# Antibody side chains against a Streptomyces REase

The target is the REase associating with pPIWI RE domain-containing protein from Streptomyces, or possibly one domain of it.

Target sequence: MAVRRQLDLHITKNGTTWRVDVKTWADPQGIAEQMRADPEGCSGLTVVIPEHLRGYTAVLNRVLGPFGARVITDLDLIAEVRAA

Starting Fv, with heavy (HC) and light (LC) chains each numbered sequentially: VH: DVQLQESGPSLVKPSQTLSLTCSVTGDSIKKNFWSWIRKFPGNRLEYMGYVKSDGSTKYNPSLKSRISITRDTSKNQYYLDLNSVTTEDTATYYCANLLLPYWGQGTLVTVSA VL: DIVLTQSPATLSVTPGNSVSLSCRASQSLYSFLHWYQQKSHESPRLLIKYASSRVSGIPSRFSGSGSGTDFTLSINSVETEDFGMYFCQQSLDIPYTFGGGTKLEIK

This is the structural model for those sequences.
């Protein structure tokens, strides 16, 4: 299986680091297939989707949790960084 | 091409530990999920558990503390140990990666006195 | 655990006829449901992923439909190589679970 590089954003504040992959869409099966291409890349990854797609966070977390990833919205990410 | 091959004894006595090896070629077991699945007489399939890339495991609660899945990354092999077997553990055992997906050919293990 | 109930347990068919196999889930799977074929003395073979996406190399006579709790595998014009067991499998929650299977046999 060929692994291609993904754009990962790193945010660091007060000793906390977020490794972030921003998505502009929420297709659960498509996201699952994409993450399957690099399962080691999923460990510790925060997948960020737009707030208007919040309804998908529950299913995406159930599907991606075994890979070590979590899914939040862009507003959730901002709140986490502010609280750090 | 990724290939998985089960090996181990075909006959195990009750109360003993069933031990199987999965040899993987064509990909590294340091990546991904690597699972054990068994098929009982009567065609019922049961997912037993996995070991994943960071070495962590997760097991089917129905097997409780009887199951252990381990790996040897230098040999590119992973293993199943199932303790305290009974005749109800008679099944065909498969190693598999359901995400890619790949299955071994399966090995029948009979538990009999 | 998510229970998958397959029906019928056995389906007898004359080659050339079409069949439908049912898989019903104890809770919504969305589309995280997959179909496998297992012929005698072979390993399971993935046919359909994510309810309706046929795997590359699988004949077009196989199709999947449904979402949520009710899923169907359809086989148009059954061929002799299609006889064997068919299982559904969910990938929403660990442990993954399988249906009890449908045996497709010659009438």
């Amino acid at each position: 299986m060929a692994v291609r590089r993904q754009l990962d954003l790193h945010i660091t504040k007060n000793g906390t680091t977020w490794r972030v992959d921003v998505k502009t869409w929420a297709d659960p099966q498509g996201i699952a297939e994409q993450m399957r291409a690099d399962p080691e890349g999923c460990s510790g990854l925060t997948v960020v989707i737009p707030e208007h797609l919040r309804g998908y966070t529950a299913v995406l977390n159930r599907v991606l949790g075994p890979f070590g990833a979590r899914v939040i919205t862009d507003l959730d990410l901002i709140a986490e960084v502010r609280a750090a | 091409d990724v290939q998985l091959q089960e090996s181990g004894p075909s006959l195990v006595k009750p109360s003993q530990t069933l031990s199987l090896t999965c040899s993987v070629t064509g990909d590294s077991i340091k990546k991904n999920f690597w699972s054990w699945i068994r098929k009982f007489p009567g065609n019922r399939l049961e997912y037993m558990g996995y070991v994943k890339s960071d070495g962590s495991t997760k097991y089917n609660p129905s097997l409780k503390s009887r199951i252990s899945i381990t790996r040897d990354t230098s040999k590119n092999q992973y293993y199943l140990d199932l303790n305290s077997v009974t005749t109800e553990d008679t099944a065909t055992y498969y190693c598999a990666n359901l995400l890619l997906p790949y299955w071994g050919q399966g090995t029948l293990v009979t538990v009999s006195a | 655990d998510i229970v998958l109930t397959q029906s019928p347990a056995t389906l007898s068919v004359t080659p050339g006829n079409s069949v439908s196999l049912s898989c019903r889930a104890s809770q919504s799977l969305y589309s995280f449901l997959h179909w496998y074929q297992q012929k005698s003395h072979e390993s399971p073979r993935l046919l359909i992923k994510y309810a309706s996406s046929r795997v590359s190399g699988i004949p077009s006579r196989f199709s999947g439909s449904g979402s949520g709790t009710d899923f169907t595998l359809s086989i148009n014009s059954v061929e002799t190589e299609d006889f064997g067991m068919y299982f559904c499998q969910q990938s929403l929650d660990i442990p993954y679970t399988f249906g009890g299977g449908t045996k497709l046999e010659i009438k």

Every structure and outcome here is a computer prediction, with no laboratory measurement behind it.

## The LC loops and their HC neighbours

The first mutant combines LC Y30A in CDR-L1 with LC S53T in CDR-L2, and it underperforms the starting design in silico. One swap removes an aromatic ring and the other adds a methyl group. Neither design is placed reliably on the target, so contacts cannot explain the difference.

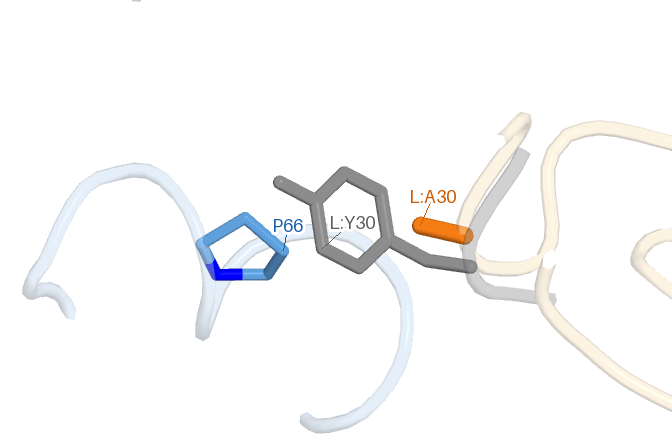
LC Y30A near target P66, with the old binder overlaid on the new pose (old side chain gray, new one orange, target residues blue). Each close-up shows one of several predicted models, with close polar atoms joined by dashes; the discussion ignores those that don't recur across predictions.

With LC Y50D in CDR-L2 and LC D93K in CDR-L3, the next mutant also underperforms the start. An acid replaces a ring, and a negative charge turns positive, but the binding position stays uncertain.

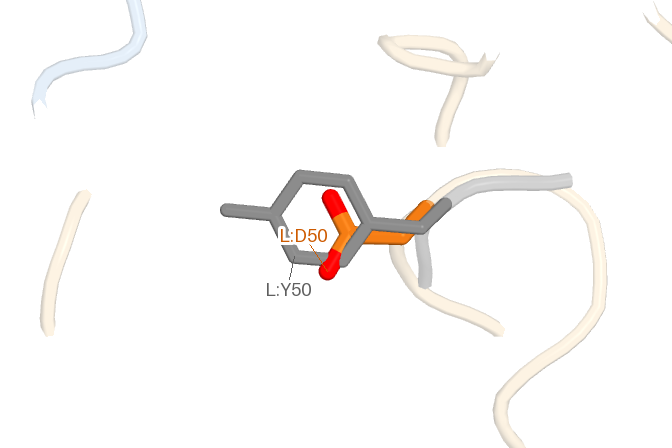
LC Y50D, with the old binder overlaid on the new pose and no target residue near enough to draw.

Pairing HC L100R in CDR-H3 with LC L92D in CDR-L3 underperforms in silico too. Both swaps put charges in place of leucines. Charges are costly to bury without partners, though no dependable model shows whether that happens here.

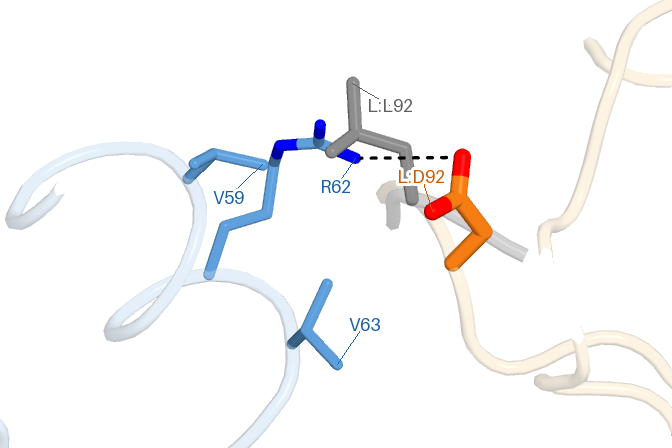
LC L92D with target V59, R62 and V63.

HC F33N in CDR-H1 comes with LC Y30W, and the result underperforms the start. One ring gives way to a small amide while another grows, and the placement remains unresolved.

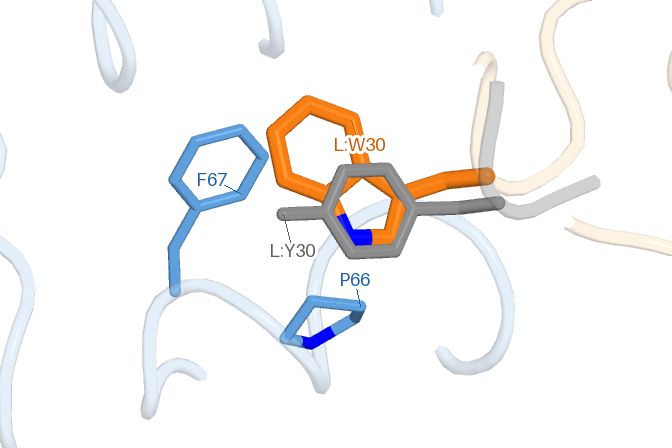
LC Y30W near target P66 and F67, with the old binder overlaid on the new pose.

LC F32M in CDR-L1 plus LC S53H likewise underperforms in silico. A flexible chain replaces a rigid ring and an imidazole replaces a hydroxyl, again with no trustworthy contacts to interpret. The start remains the best design so far.

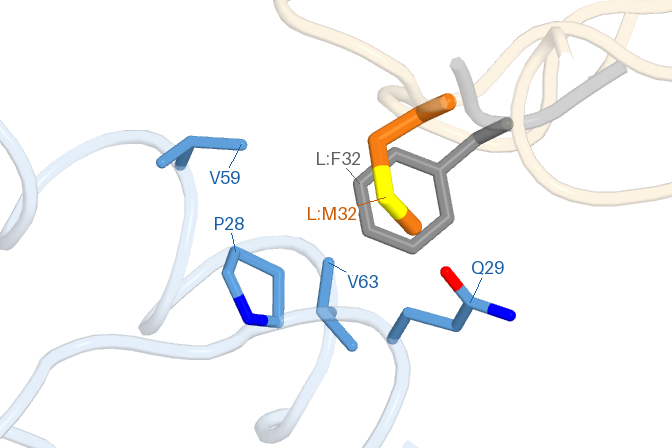
LC F32M with target P28, Q29, V59 and V63.

## CDR-H2, CDR-H3 and CDR-L3

The mutant carrying HC D54H in CDR-H2 and HC L99N in CDR-H3 outperforms the start in silico, and both swaps carry forward. A credible complex now appears: HC H54 rests against target E40 and hydrogen-bonds to it, while HC N99 lies against target R36. Removing an acid near E40 may relieve repulsion, though the two swaps cannot be credited separately.

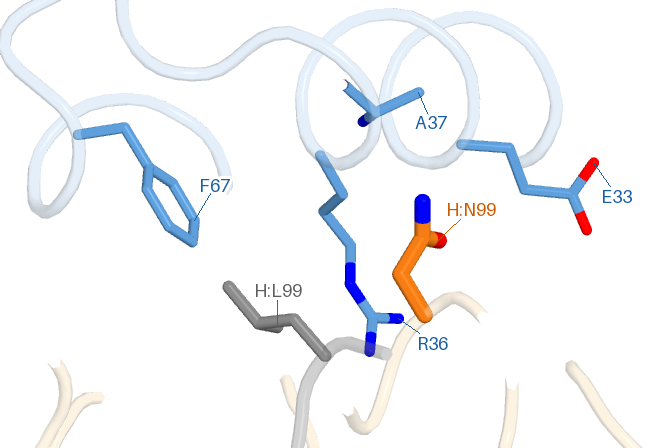
HC L99N with target E33, R36, A37 and F67.

LC Q27R in CDR-L1, together with LC L92E and LC D93P, underperforms the best design so far by a wide margin. All three original residues meet target R62: Q27 through a hydrogen bond, L92 through packing and D93 through a salt bridge. The mutant has no reliable placement. Adding a positive charge beside R62 while removing its acidic partner is a plausible cause.

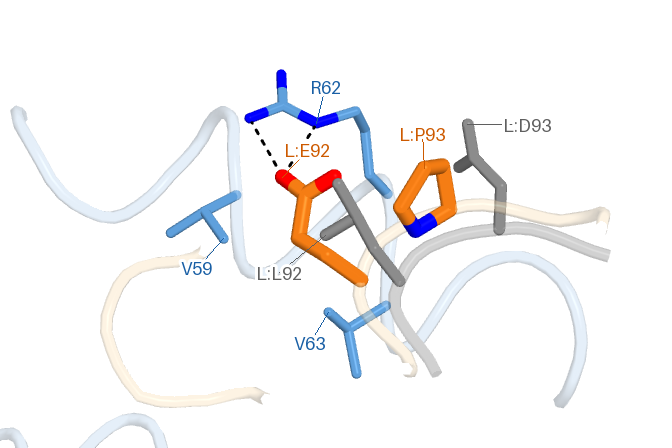
LC L92E and LC D93P with target V59, R62 and V63.

When LC L92E is paired with LC Y96D, also in CDR-L3, the mutant underperforms badly in silico. Beforehand, L92 leans on target R62 and Y96 only grazes target F67; afterwards, the model cannot settle on a complex. An acid near arginine sounds attractive, but these swaps also strip away nonpolar surface.

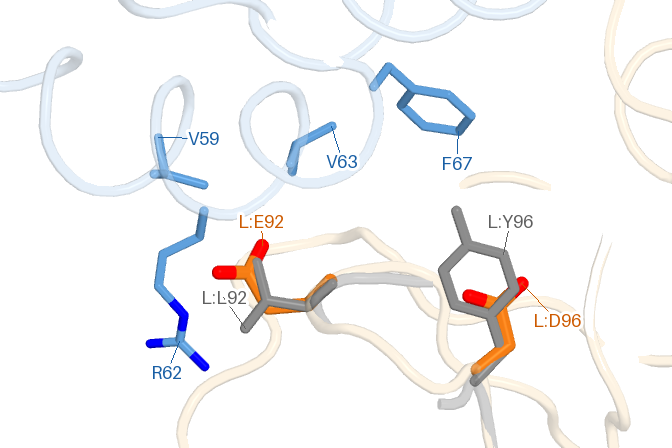
LC L92E and LC Y96D, overlaid on the earlier design's pose, with target V59, R62, V63 and F67.

## The first and second loops of each chain, with CDR-H3

Together, HC F33M, HC S53M in CDR-H2 and LC S53K outperform the best design so far in silico, and all three are kept. HC M33 retains the ring's contact with target F67 and exchanges target R36 for P39. HC M53 reaches target P39, E40 and S43, where serine met only E40. LC K53 forms a salt bridge with target E33, from a position that had no stable contact.

Nearby, HC N32 gives up its backbone hydrogen bond to target A37 and meets P39, HC Y50 shifts from target F67 to P66, and HC K31 settles against target E40. Longer reach and matched charge probably both help.

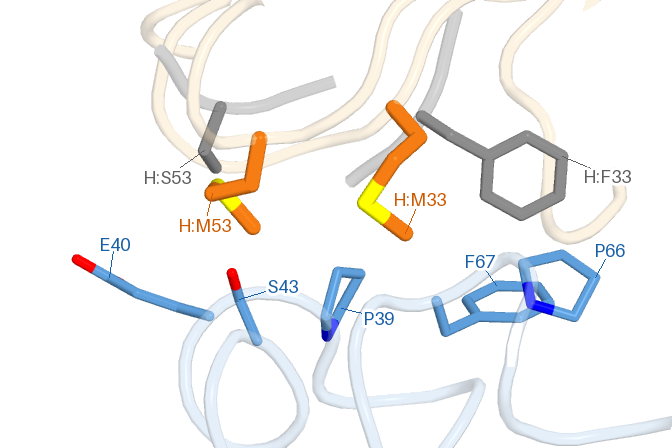
HC F33M and HC S53M with target P39, E40, S43, P66 and F67, with the old binder overlaid on the new pose.

HC N99M with LC Y50N strongly underperforms in silico. HC M99 keeps contact with target R36 and F67 and adds P39, but loses the asparagine's hydrogen bond to the R36 backbone. LC N50 hydrogen-bonds to target E33, yet gives up the tyrosine's packing against Q29 and E33 and its hydrogen bond to R36. The new contacts apparently fail to repay these losses.

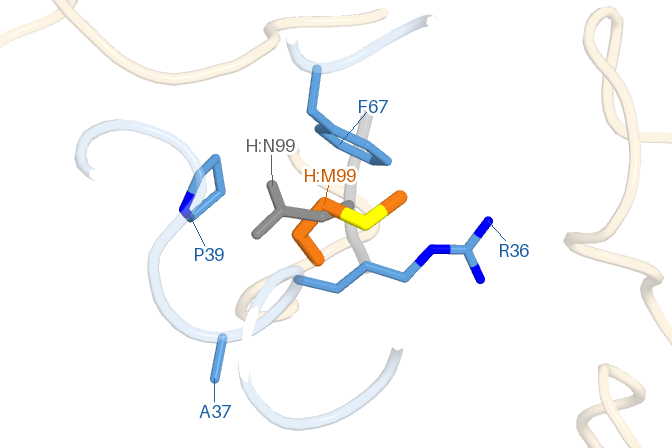
HC N99M with target R36, A37, P39 and F67.

Next come LC Y30H, LC F32Y and, in CDR-L3, LC I94L, which greatly underperform the best design so far. Originally Y30 covers target V59, I94 meets target P66, and F32 nestles among target Q29, A32, R36 and V63. The mutant's placement is uncertain. These swaps look conservative, but a snug site may have little room for an added hydroxyl or different branching.

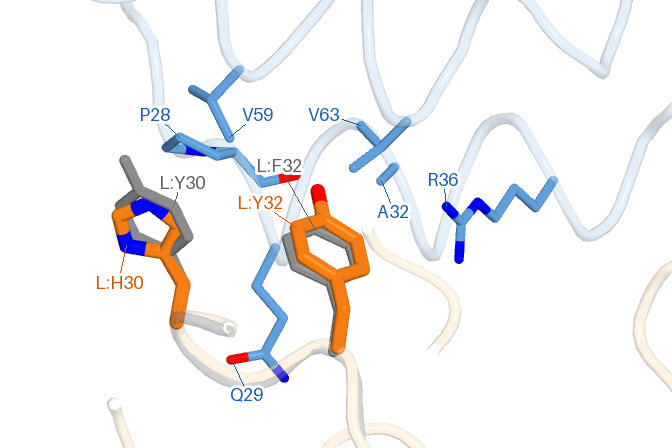
LC F32Y and LC Y30H, overlaid on the earlier design's pose, with target P28, Q29, A32, R36, V59 and V63.

A mutant with HC K31R in CDR-H1 and HC L98G in CDR-H3 underperforms heavily in silico. HC R31 lies against target E40 just as lysine does. Glycine, however, only brushes target F67 where leucine covered both P66 and F67, and HC N99 loses F67 too. Lost hydrophobic packing is the likelier explanation.

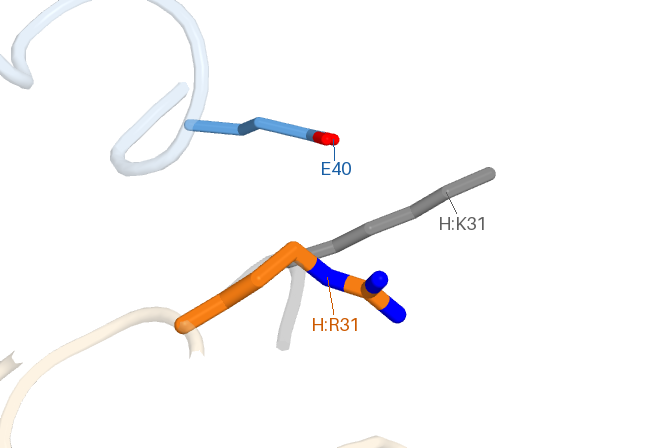
HC K31R with target E40.

## CDR-L3 and the HC loops

HC L98I combined with LC L92Y outperforms the best design so far in silico, and both swaps are retained. HC I98 holds target F67 but lets go of P66. LC Y92 spans target R62 and V63, whereas leucine reached only R62. LC D93 also packs against R62 now, while LC Q27 loses its hydrogen bond there. The broad ring may suit this helix by covering both the arginine and the neighbouring valine.

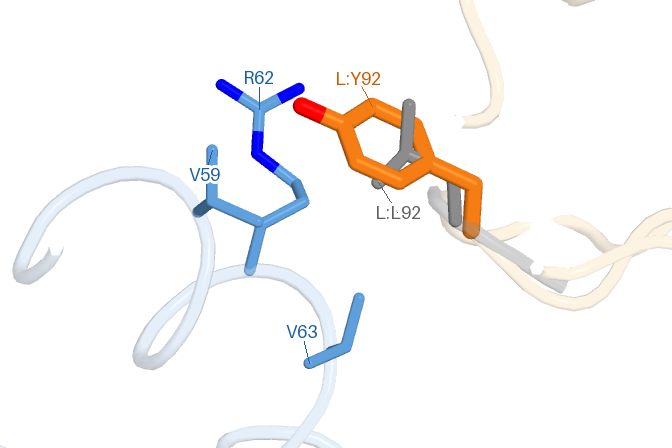
LC L92Y with target V59, R62 and V63.

Adding HC K31R while reverting through HC I98L and LC Y92L underperforms in silico. HC R31 gains a salt bridge with target E40, LC K49 gains one with target E33, and LC Q27 recovers its bond to target R62. HC L98 still meets target F67. However, LC L92 loses target V63, LC D93 no longer packs against R62, and LC S31 loses its hydrogen bond to target Q29. Extra salt bridges do not guarantee a better design.

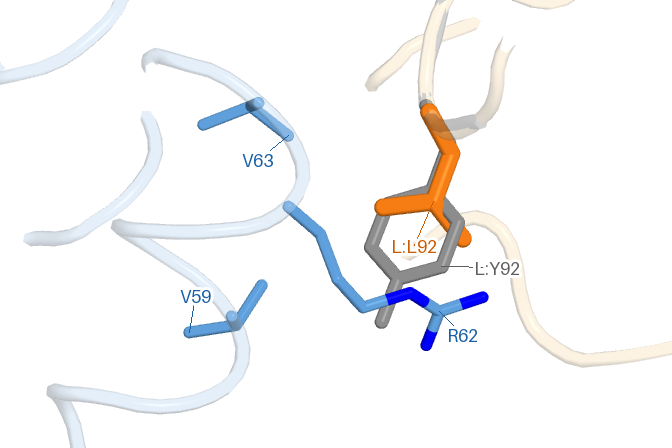
LC Y92L with target V59, R62 and V63.

HC M53S and LC S91I, in CDR-L3, underperform the best design so far by a large margin. HC S53 keeps only target E40, abandoning P39 and S43. LC I91 preserves the backbone hydrogen bond to target R36 but has no hydroxyl for the side-chain bond. HC Y50 also loses target P66, and HC I98 loses F67. Gains elsewhere, including a salt bridge from LC K49 to target E33, seem not to compensate.

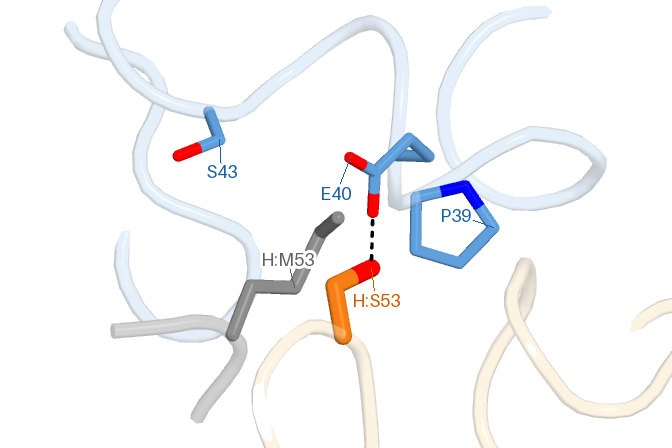
HC M53S with target P39, E40 and S43.

## Across the HC and LC contact surfaces

In silico, LC Y30D with LC D93S underperforms severely. The swaps remove the ring over target V59 and the salt bridge to target R62, and the model no longer places the antibody reliably. Aspartate is a poor chemical match for valine, though either loss could matter.

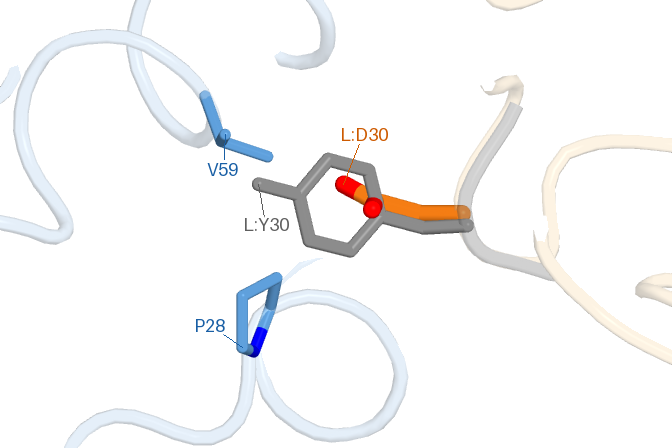
LC Y30D, overlaid on the earlier design's pose, with target P28 and V59.

The pair HC M33V and LC Y50K also greatly underperforms the best design so far. HC M33 had touched target F67 and LC Y50 had rested on target E33, but the mutant yields no dependable complex. Valine may be too short, and lysine, although complementary to E33, would sit close to positively charged target R36.

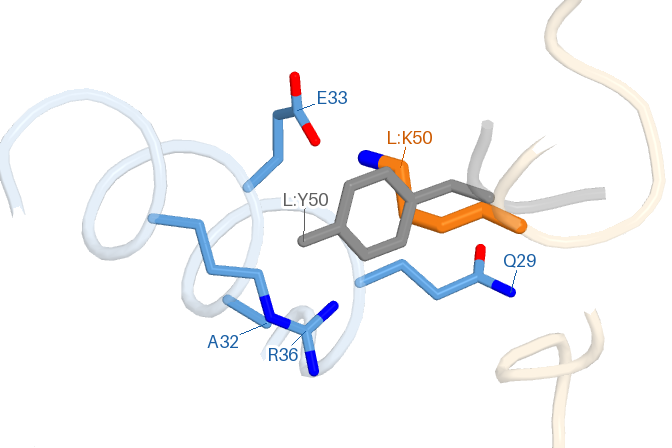
LC Y50K with target Q29, A32, E33 and R36.

HC M53H with LC Y92D underperforms sharply in silico. The methionine across target P39, E40 and S43 goes, as does the tyrosine over target R62 and V63, and the placement becomes uncertain. Shorter or more polar side chains probably cover these surfaces less well.

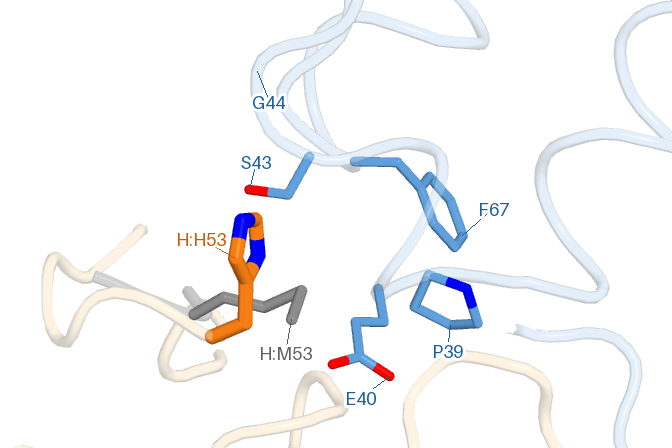
HC M53H, overlaid on the earlier design's pose, with target P39, E40, S43, G44 and F67.

## The whole interface

The best design overall carries HC F33M, S53M, D54H, L98I and L99N, with LC S53K and L92Y. It far outperforms the start in silico, and its predicted interface is moderately confident.

Final sequence: VH: DVQLQESGPSLVKPSQTLSLTCSVTGDSIKKNMWSWIRKFPGNRLEYMGYVKMHGSTKYNPSLKSRISITRDTSKNQYYLDLNSVTTEDTATYYCANINLPYWGQGTLVTVSA VL: DIVLTQSPATLSVTPGNSVSLSCRASQSLYSFLHWYQQKSHESPRLLIKYASKRVSGIPSRFSGSGSGTDFTLSINSVETEDFGMYFCQQSYDIPYTFGGGTKLEIK

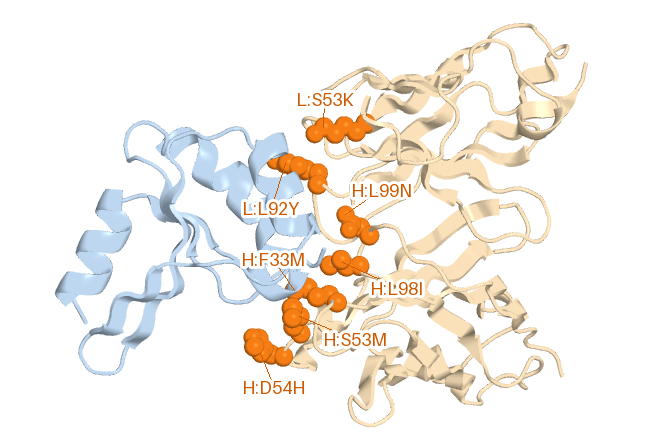
The final complex, with the target pale blue, the binder pale orange and side chains that differ from the start as orange spheres.

Because every mutant changes several residues, the preferences of individual positions are inferences. The predictions favor hydrophobic cover for target P66 and F67, supplied by HC M33, Y50 and I98 and LC I94, with polar HC N99 alongside. They favor a long, flexible side chain at HC 53 across target P39, E40 and S43. HC H54 is retained, although its bond to E40 is absent from the final model.

On the LC, the predictions favor aromatic rings at 30, 32, 50 and 92, against target V59, A32, E33 and V63 respectively. Polar partners complete the fit: LC K53 for target E33, LC D93 for target R62, LC S91 for target R36 and LC S31 for target Q29.

They argue against shrinking HC 53 or 98, removing the LC rings, giving up the acid at LC 93, or placing one at LC 92. Charge pairing appears most useful when it leaves the surrounding packing intact.